Varying a minibinder against a CheW-like domain

The starting design is a 63-residue minibinder that lays its third strand and its helix against a CheW-like domain-containing protein from Pseudomonadota. All structures and binding outcomes described here are computed rather than measured.

The target sequence: MSKNAVVPTSKVGICSSELLTCRVGDQWLGLPVRHVREVVTPMQYTDMPLSADAVMGLINLRGRVITQLDVRRVIGLPPRTGSYYRVAIVETVSGEDFGLVMDAVGEVIELNPEHYEKTPKTLARVWQMVSDGVLKRDDHVLVLVDVERFITLTIADQQMQEIPALLN

The starting binder: PNPDVRTDILGENPDFTRFRVRFRFRYRGRRYRVTLFFALPDPADLPAAIEEWFREILEVLDQ

Predicted structure:
Amino acid sequence: MSKNAVVPTSKVGICSSELLTCRVGDQWLGLPVRHVREVVTPMQYTDMPLSADAVMGLINLRGRVITQLDVRRVIGLPPRTGSYYRVAIVETVSGEDFGLVMDAVGEVIELNPEHYEKTPKTLARVWQMVSDGVLKRDDHVLVLVDVERFITLTIADQQMQEIPALLN
Amino acid sequence: PNPDVRTDILGENPDFTRFRVRFRFRYRGRRYRVTLFFALPDPADLPAAIEEWFREILEVLDQ
């Protein structure tokens, strides 16, 4: 390094330099790449009786049993109307793997601190609960997702997604 | 196989008790961890449900 080089430590709560972009409904998300093992296309899955509403069965991924979580169900969106989706295989800090079922997976981008903002109050409540902030992009806002809190939200209550009008 | 099963109560309402169930076991020489989330109308059914769920997990592994 020839000068006061880039400080790799986080600025304004940025923990990862690279994000995998994903879409659920009309909302784009950024997942820290360090938590994403891989992205897979739709696989045959086994439904589990009495599983929570957001659980979309189990897959056998090369001998690993992975629980799929339907992100649309977690955030209270209507069911997907087609068969197209992608599954981001993520690892929690406790070493547990989950498959996050997304409407689409985009590209890997570098997190630019100059475009970072704290979670806006206009963001839907479910995203506010799991957001580490947003990145402003030319044509949309990318929600930076805390994977651990997102998994926790999945567990908490299936009905949290549709809080009555008194809360918006 | 004889799994180590840990359960956590995650919440309750009049209709359901919600559980996180973590299975840890050895199967054909490998170690596995599988975490699932369930909503049971009657929490007394948890022991029988765990036995059924574990059987299904093994069937997934045999695919």

The binder's third strand makes backbone hydrogen bonds from T35, F37 and A39 to the target's T67, A52 and L50, respectively. Along the binder's helix, W53 and E56 lie against target M48, while V60 and L61 meet target V65. Binder R22, on the second strand, forms a salt bridge with target E96. Each trial mutates the best design so far, called the parent.

The first trial is F38→N, and predicted binding goes down. On the third strand, the phenylalanine rests against target L50 and S51. Asparagine keeps the L50 contact and adds a hydrogen bond to S51, but binder L36 loses target T67, and binder W53 loses its hydrogen bond to the backbone of target P49. A small polar group may be a poor partner for this largely nonpolar loop. The starting design remains the parent.

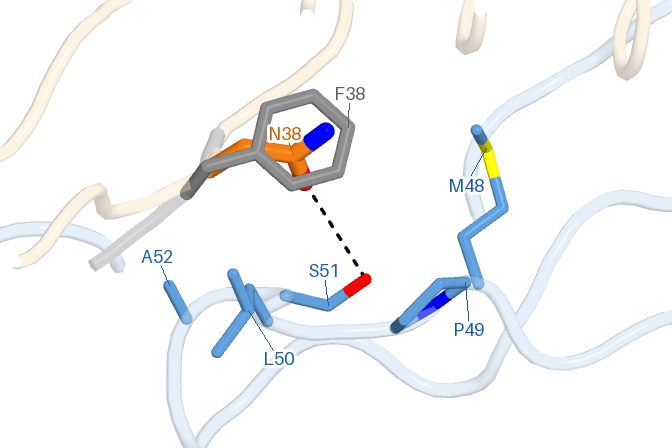
F38→N beside target residues M48 to A52, with the old side chain in gray, the new one in orange and the target in blue. These views use one predicted model apiece and draw its polar contacts as dashes; some don't hold up in repeat predictions, and the text doesn't count them.

The binder with A39→V is predicted to outbind the parent. This third-strand position keeps its backbone hydrogen bond to target L50, and the larger side chain now reaches target A52. Binder R18 also comes against target Q159. Valine suits a strand and adds nonpolar surface, either of which could help. The mutation is carried forward.

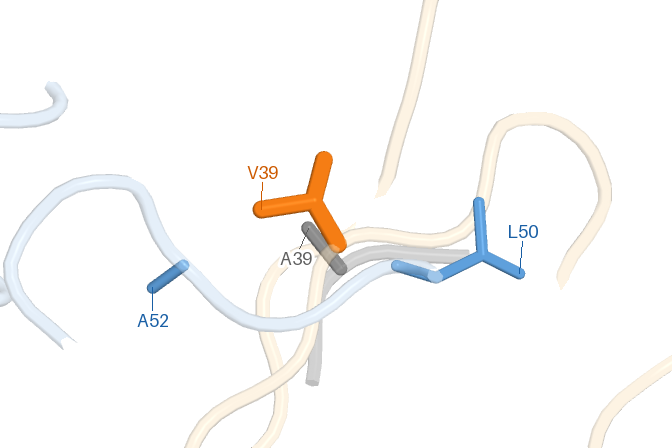
A39→V with target L50 and A52.

Introducing F38→L is expected to leave binding intact. The ring touches target M48, L50 and S51 in this parent, whereas leucine touches only L50, and binder W53 picks up a contact with S51. Set beside the asparagine result, this suggests that nonpolar character matters more here than an aromatic ring. The parent keeps F38.

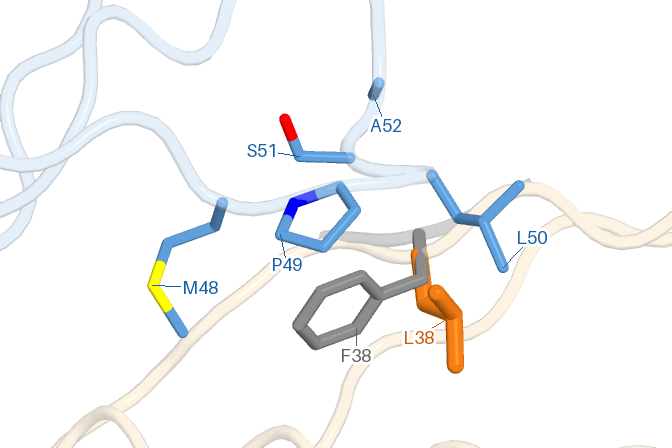
F38→L beside target residues M48 to A52.

Two mutations are made together, F16→K and V39→M, and the computed outcome is essentially no change. Position 16, on the binder's second strand, gives up a faint contact with target Q159. Methionine keeps the backbone bond to target L50 but loses target A52. The binder also shifts: its R18 moves from target Q159 to I155, its R20 forms a salt bridge with target E148, and its D15 approaches the like-charged target D157. Gains and losses may cancel, and neither mutation is kept.

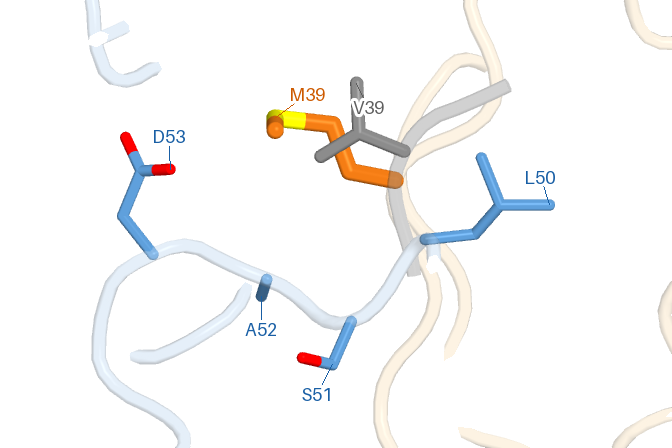
V39→M with target L50, S51, A52 and D53.

With W53→N applied, modelled binding is enhanced. Both side chains touch target M48 and hydrogen bond to the backbone of target P49. Asparagine also sits against P49, as its helix neighbors E52 and E56 now do. Removing the bulky ring plausibly lets the helix settle onto this loop, although binder L36 loses target L58 and T67, and binder R18 loses target Q159. N53 joins the parent.

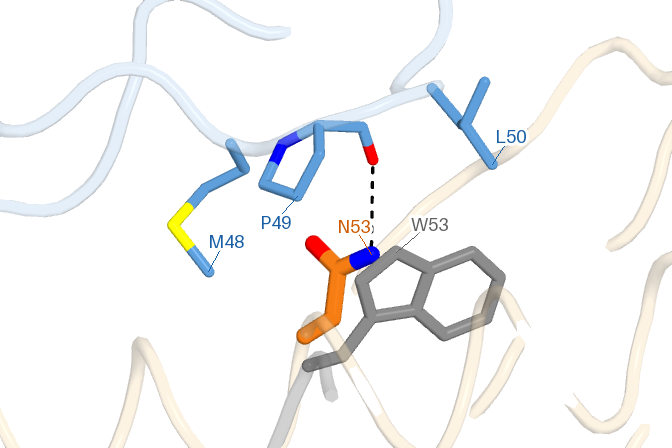
W53→N with target M48, P49 and L50.

In our computational screen, R18→K is predicted to leave binding unchanged. In this parent, the second-strand arginine forms a salt bridge with target D157 and leans on Q158 and M160 of the same chain. Lysine instead hydrogen bonds to the backbone of target A156 and Q159 and touches Q159 and M160. Binder L10 and V39 gain contacts with A156 and Q159, respectively. The two positively charged side chains seem to offer equivalent arrangements, and the parent stands.

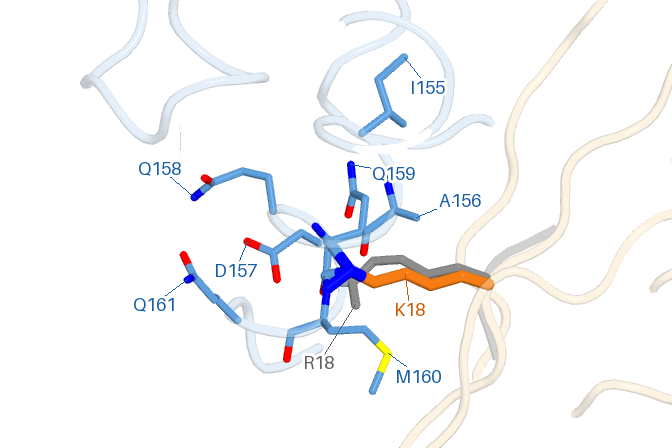
R18→K beside target residues I155 to Q161.

Next comes L10→Y, and predicted binding falls. Leucine, on the first strand, touches target I155, and tyrosine touches both I155 and A156. The contacts do not explain the decline, though a large ring with a polar tip may fit poorly beside this nonpolar stretch of helix. L10 stays.

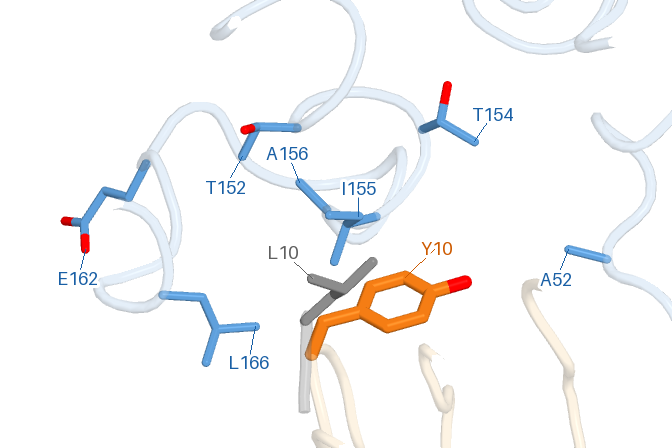
L10→Y with nearby target residues, including T152, I155 and A156.

The binder with both Y32→H and F38→L outperforms the parent in the predictions. Position 32, on the third strand, only grazes target G63 before and after. At position 38, firm contact with target L50 and S51 gives way to light contact along P49 to A52. Nearby, binder L36 moves from target M48 to L58, and binder V39 regains its backbone bond to target L50. The strand may be better seated, but neither mutation can take the credit, since F38→L alone was neutral in an earlier parent and Y32→H is not tested alone. Both are carried forward.

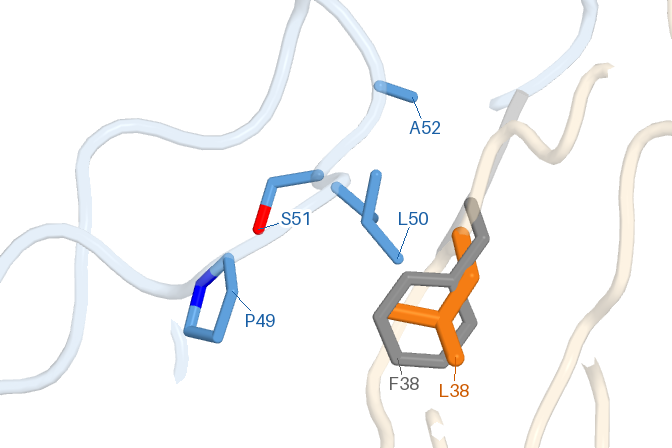
F38→L with target P49, L50, S51 and A52.

Introducing Q63→D is predicted to preserve binding. The glutamine at the binder's C terminus hydrogen bonds to target T46, while the shorter aspartate only brushes target N60. Binder V60 also loses its contact with target V65. A hydrogen bond at a chain end, where motion and water compete with it, is probably worth little. The parent keeps Q63.

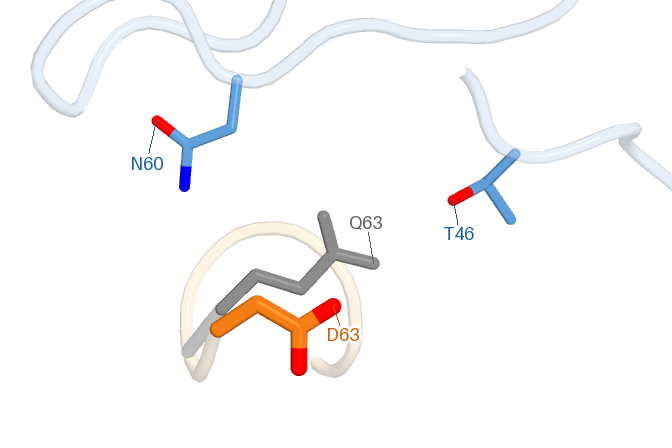
Q63→D with target T46 and N60.

The binder next receives R18→V, and the computed outcome is an improvement. Arginine touches only target M160 in this parent. Valine nestles against target A156 and Q159, and binder F16 and V39 both gain contact with Q159. Lysine reached the same residues without benefit, so the gain may come from placing a compact, uncharged, strand-favoring side chain against the target helix. V18 enters the parent.

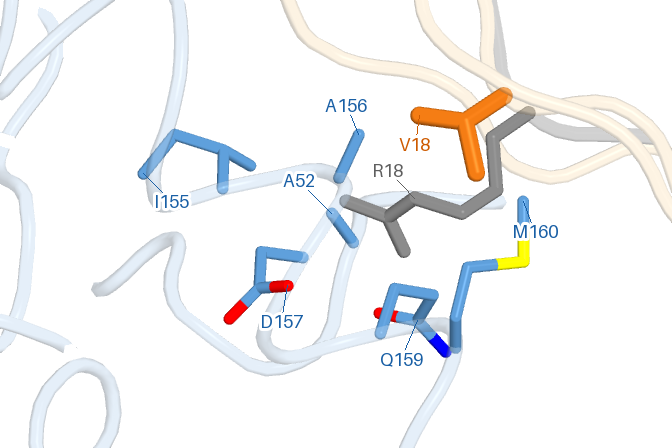
R18→V with nearby target residues, including A156, Q159 and M160.

With T35→V applied, predicted binding is maintained. Valine has nearly the shape of threonine, with a methyl in place of the hydroxyl. It keeps the backbone bond to target T67 and the contact with target F98, and it touches target E96 where threonine made a hydrogen bond. Shape appears to count for more than the hydroxyl. The parent is unchanged.

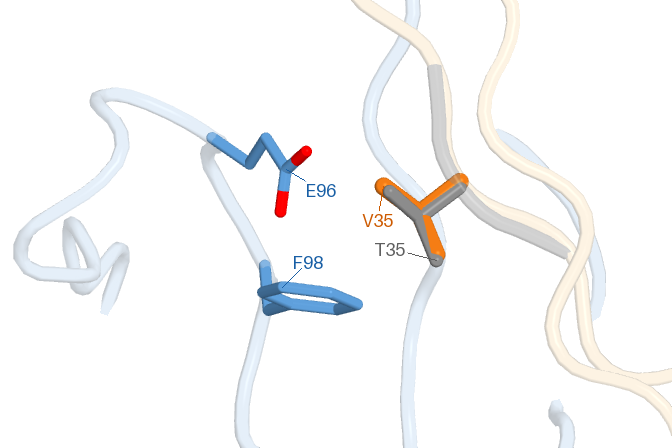
T35→V with target E96 and F98.

The screen predicts that N13→A and L38→I together leave binding about where it is. On the first strand, shortening residue 13 weakens its contact with target M160. On the third, leucine skims target P49 and L50, and isoleucine skims only L50. Neither side chain seems to bear much load, and the pair is set aside.

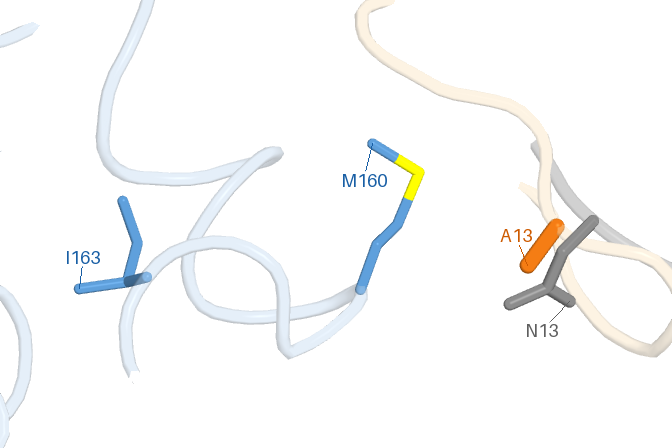
N13→A with target M160 and I163.

For F37→Q, modelled binding goes down. The phenylalanine reaches from the third strand into a hydrophobic pocket formed by target V55, L69, F98 and I155. Glutamine preserves the backbone bond to target A52, but within the pocket it touches only I155. Binder R22 loses its salt bridge to target E96 and binder V18 loses target Q159, and new contacts from binder V34, T35 and L36 do not compensate. The likely cost is a pocket left underfilled by a polar amide. F37 stays.

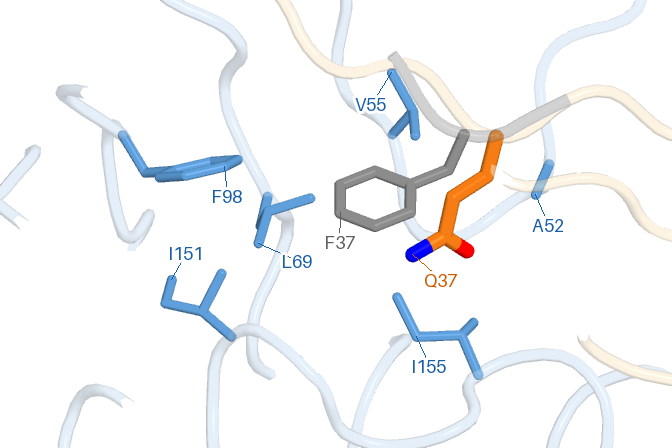
F37→Q among target A52, V55, L69, F98, I151 and I155.

The binder with E56→W is expected to match the parent. From the helix, glutamate lies against target M48 and P49, and tryptophan keeps both while extending to target T46. The extra surface brings no clear benefit, so E56 is retained.

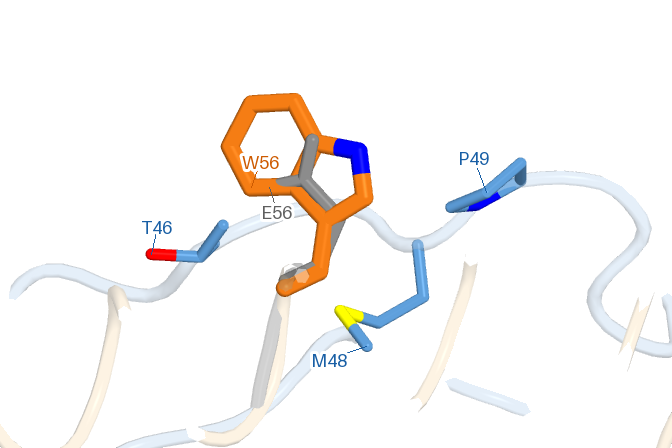
E56→W with target T46, M48 and P49.

Introducing E56→S leaves computed binding intact. Serine still touches target M48 but falls short of P49. With acidic, aromatic and small polar residues faring alike, this helix position appears permissive. The parent stays as it is.

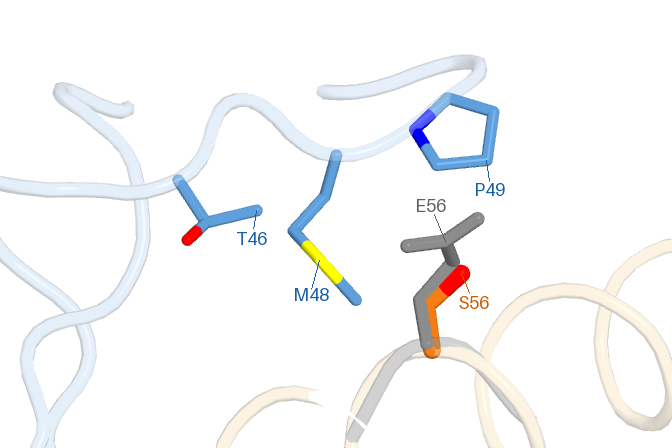
E56→S with target T46, M48 and P49.

The mutation N13→T is made, and the predicted outcome is no change. Threonine rests on target M160 just as asparagine does, so one small polar side chain seems to stand in for the other. The parent keeps N13.

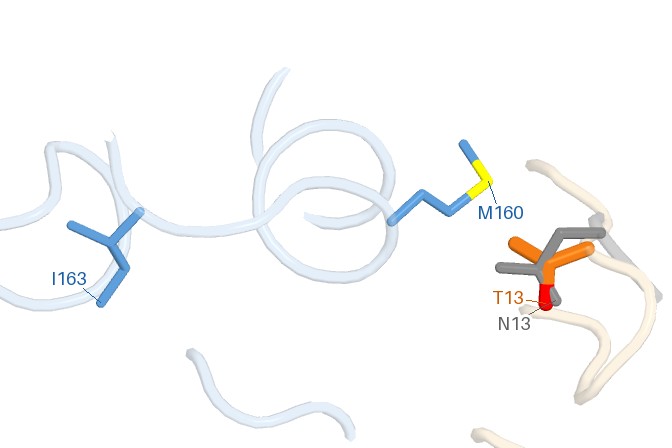
N13→T with target M160 and I163.

With R22→M applied, binding is expected to hold steady. Methionine still lies against target E96 but cannot form the arginine's salt bridge. Surface charge pairs often gain little over their separate interactions with water, which may be the case here. R22 remains.

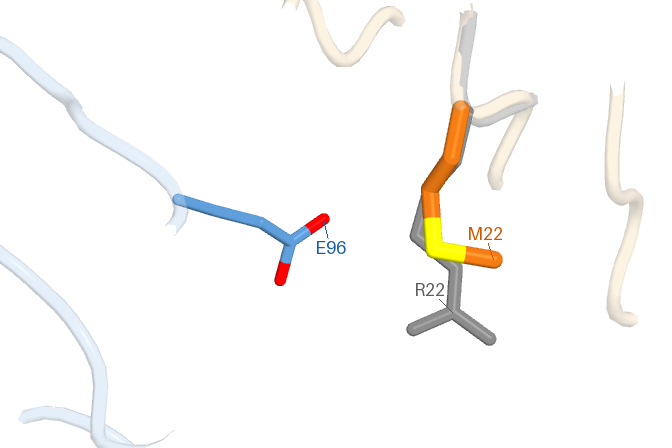
R22→M with target E96.

In the screen, N53→M is predicted to leave binding unchanged. Methionine touches target P49 but gives up the hydrogen bond to its backbone and the contact with target M48, and binder E52 loses P49. This suggests that the earlier gain at position 53 owes more to removing tryptophan than to asparagine's own bonding. The mutation is not kept.

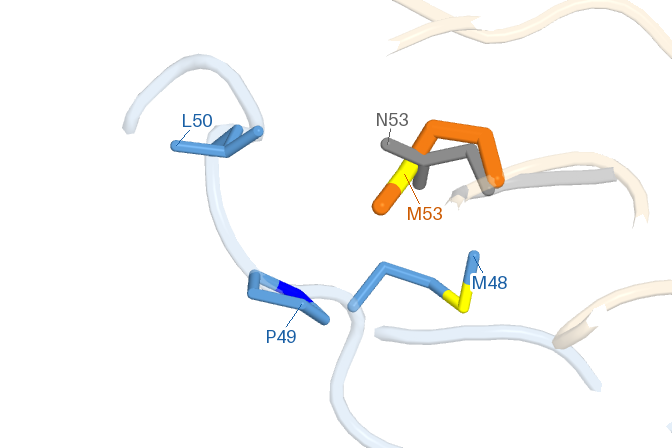
N53→M with target M48, P49 and L50.

For L38→M, predicted binding stays put. Leucine's glancing contacts with target P49 and L50 become equally light ones with L50 and A52, and binder N53 loses its hydrogen bond to the P49 backbone. Position 38 again seems to accept a range of nonpolar side chains, and the parent keeps leucine.

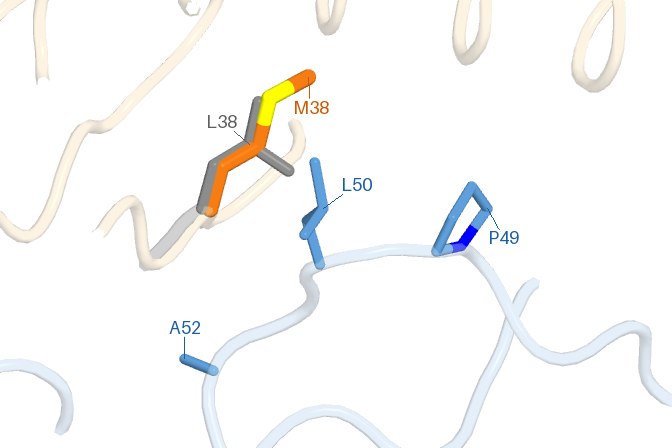
L38→M with target P49, L50 and A52.

The best design overall carries R18→V, Y32→H, F38→L, A39→V and W53→N. Its predicted binding is far better than that of the start, and its interface is modelled with confidence.

Its sequence: PNPDVRTDILGENPDFTVFRVRFRFRYRGRRHRVTLFLVLPDPADLPAAIEENFREILEVLDQ

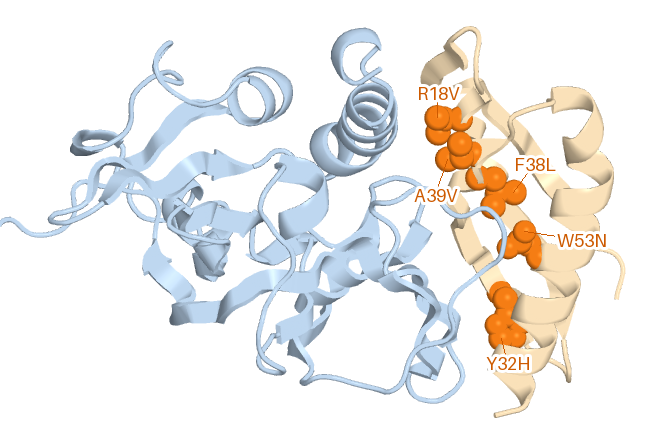
The final complex, with the target in pale blue, the binder in pale orange and the side chains that differ from the start as orange spheres.

The predictions favor a binder whose third strand is held by backbone hydrogen bonds to target T67, A52 and L50, with a large hydrophobic side chain, here F37, filling the pocket lined by target V55, L69, F98 and I155. Around that anchor they favor compact nonpolar residues: valine at binder position 18 against target A156 and Q159, and valine over alanine at 39 beside target A52. Binder position 38 does best when nonpolar, with leucine accompanying H32 in the best design. On the binder's helix, position 53 prefers something less bulky than tryptophan against target M48 and P49. Binder V60 and L61 cover the patch around target V65, though no trial tests them.

Binder positions 13, 22, 35, 56 and 63 tolerate the substitutions tried, even where a salt bridge or side-chain hydrogen bond is lost. What the predictions disfavor is a polar amide at binder position 37 or 38, and a bulky aromatic ring at 10 or 53.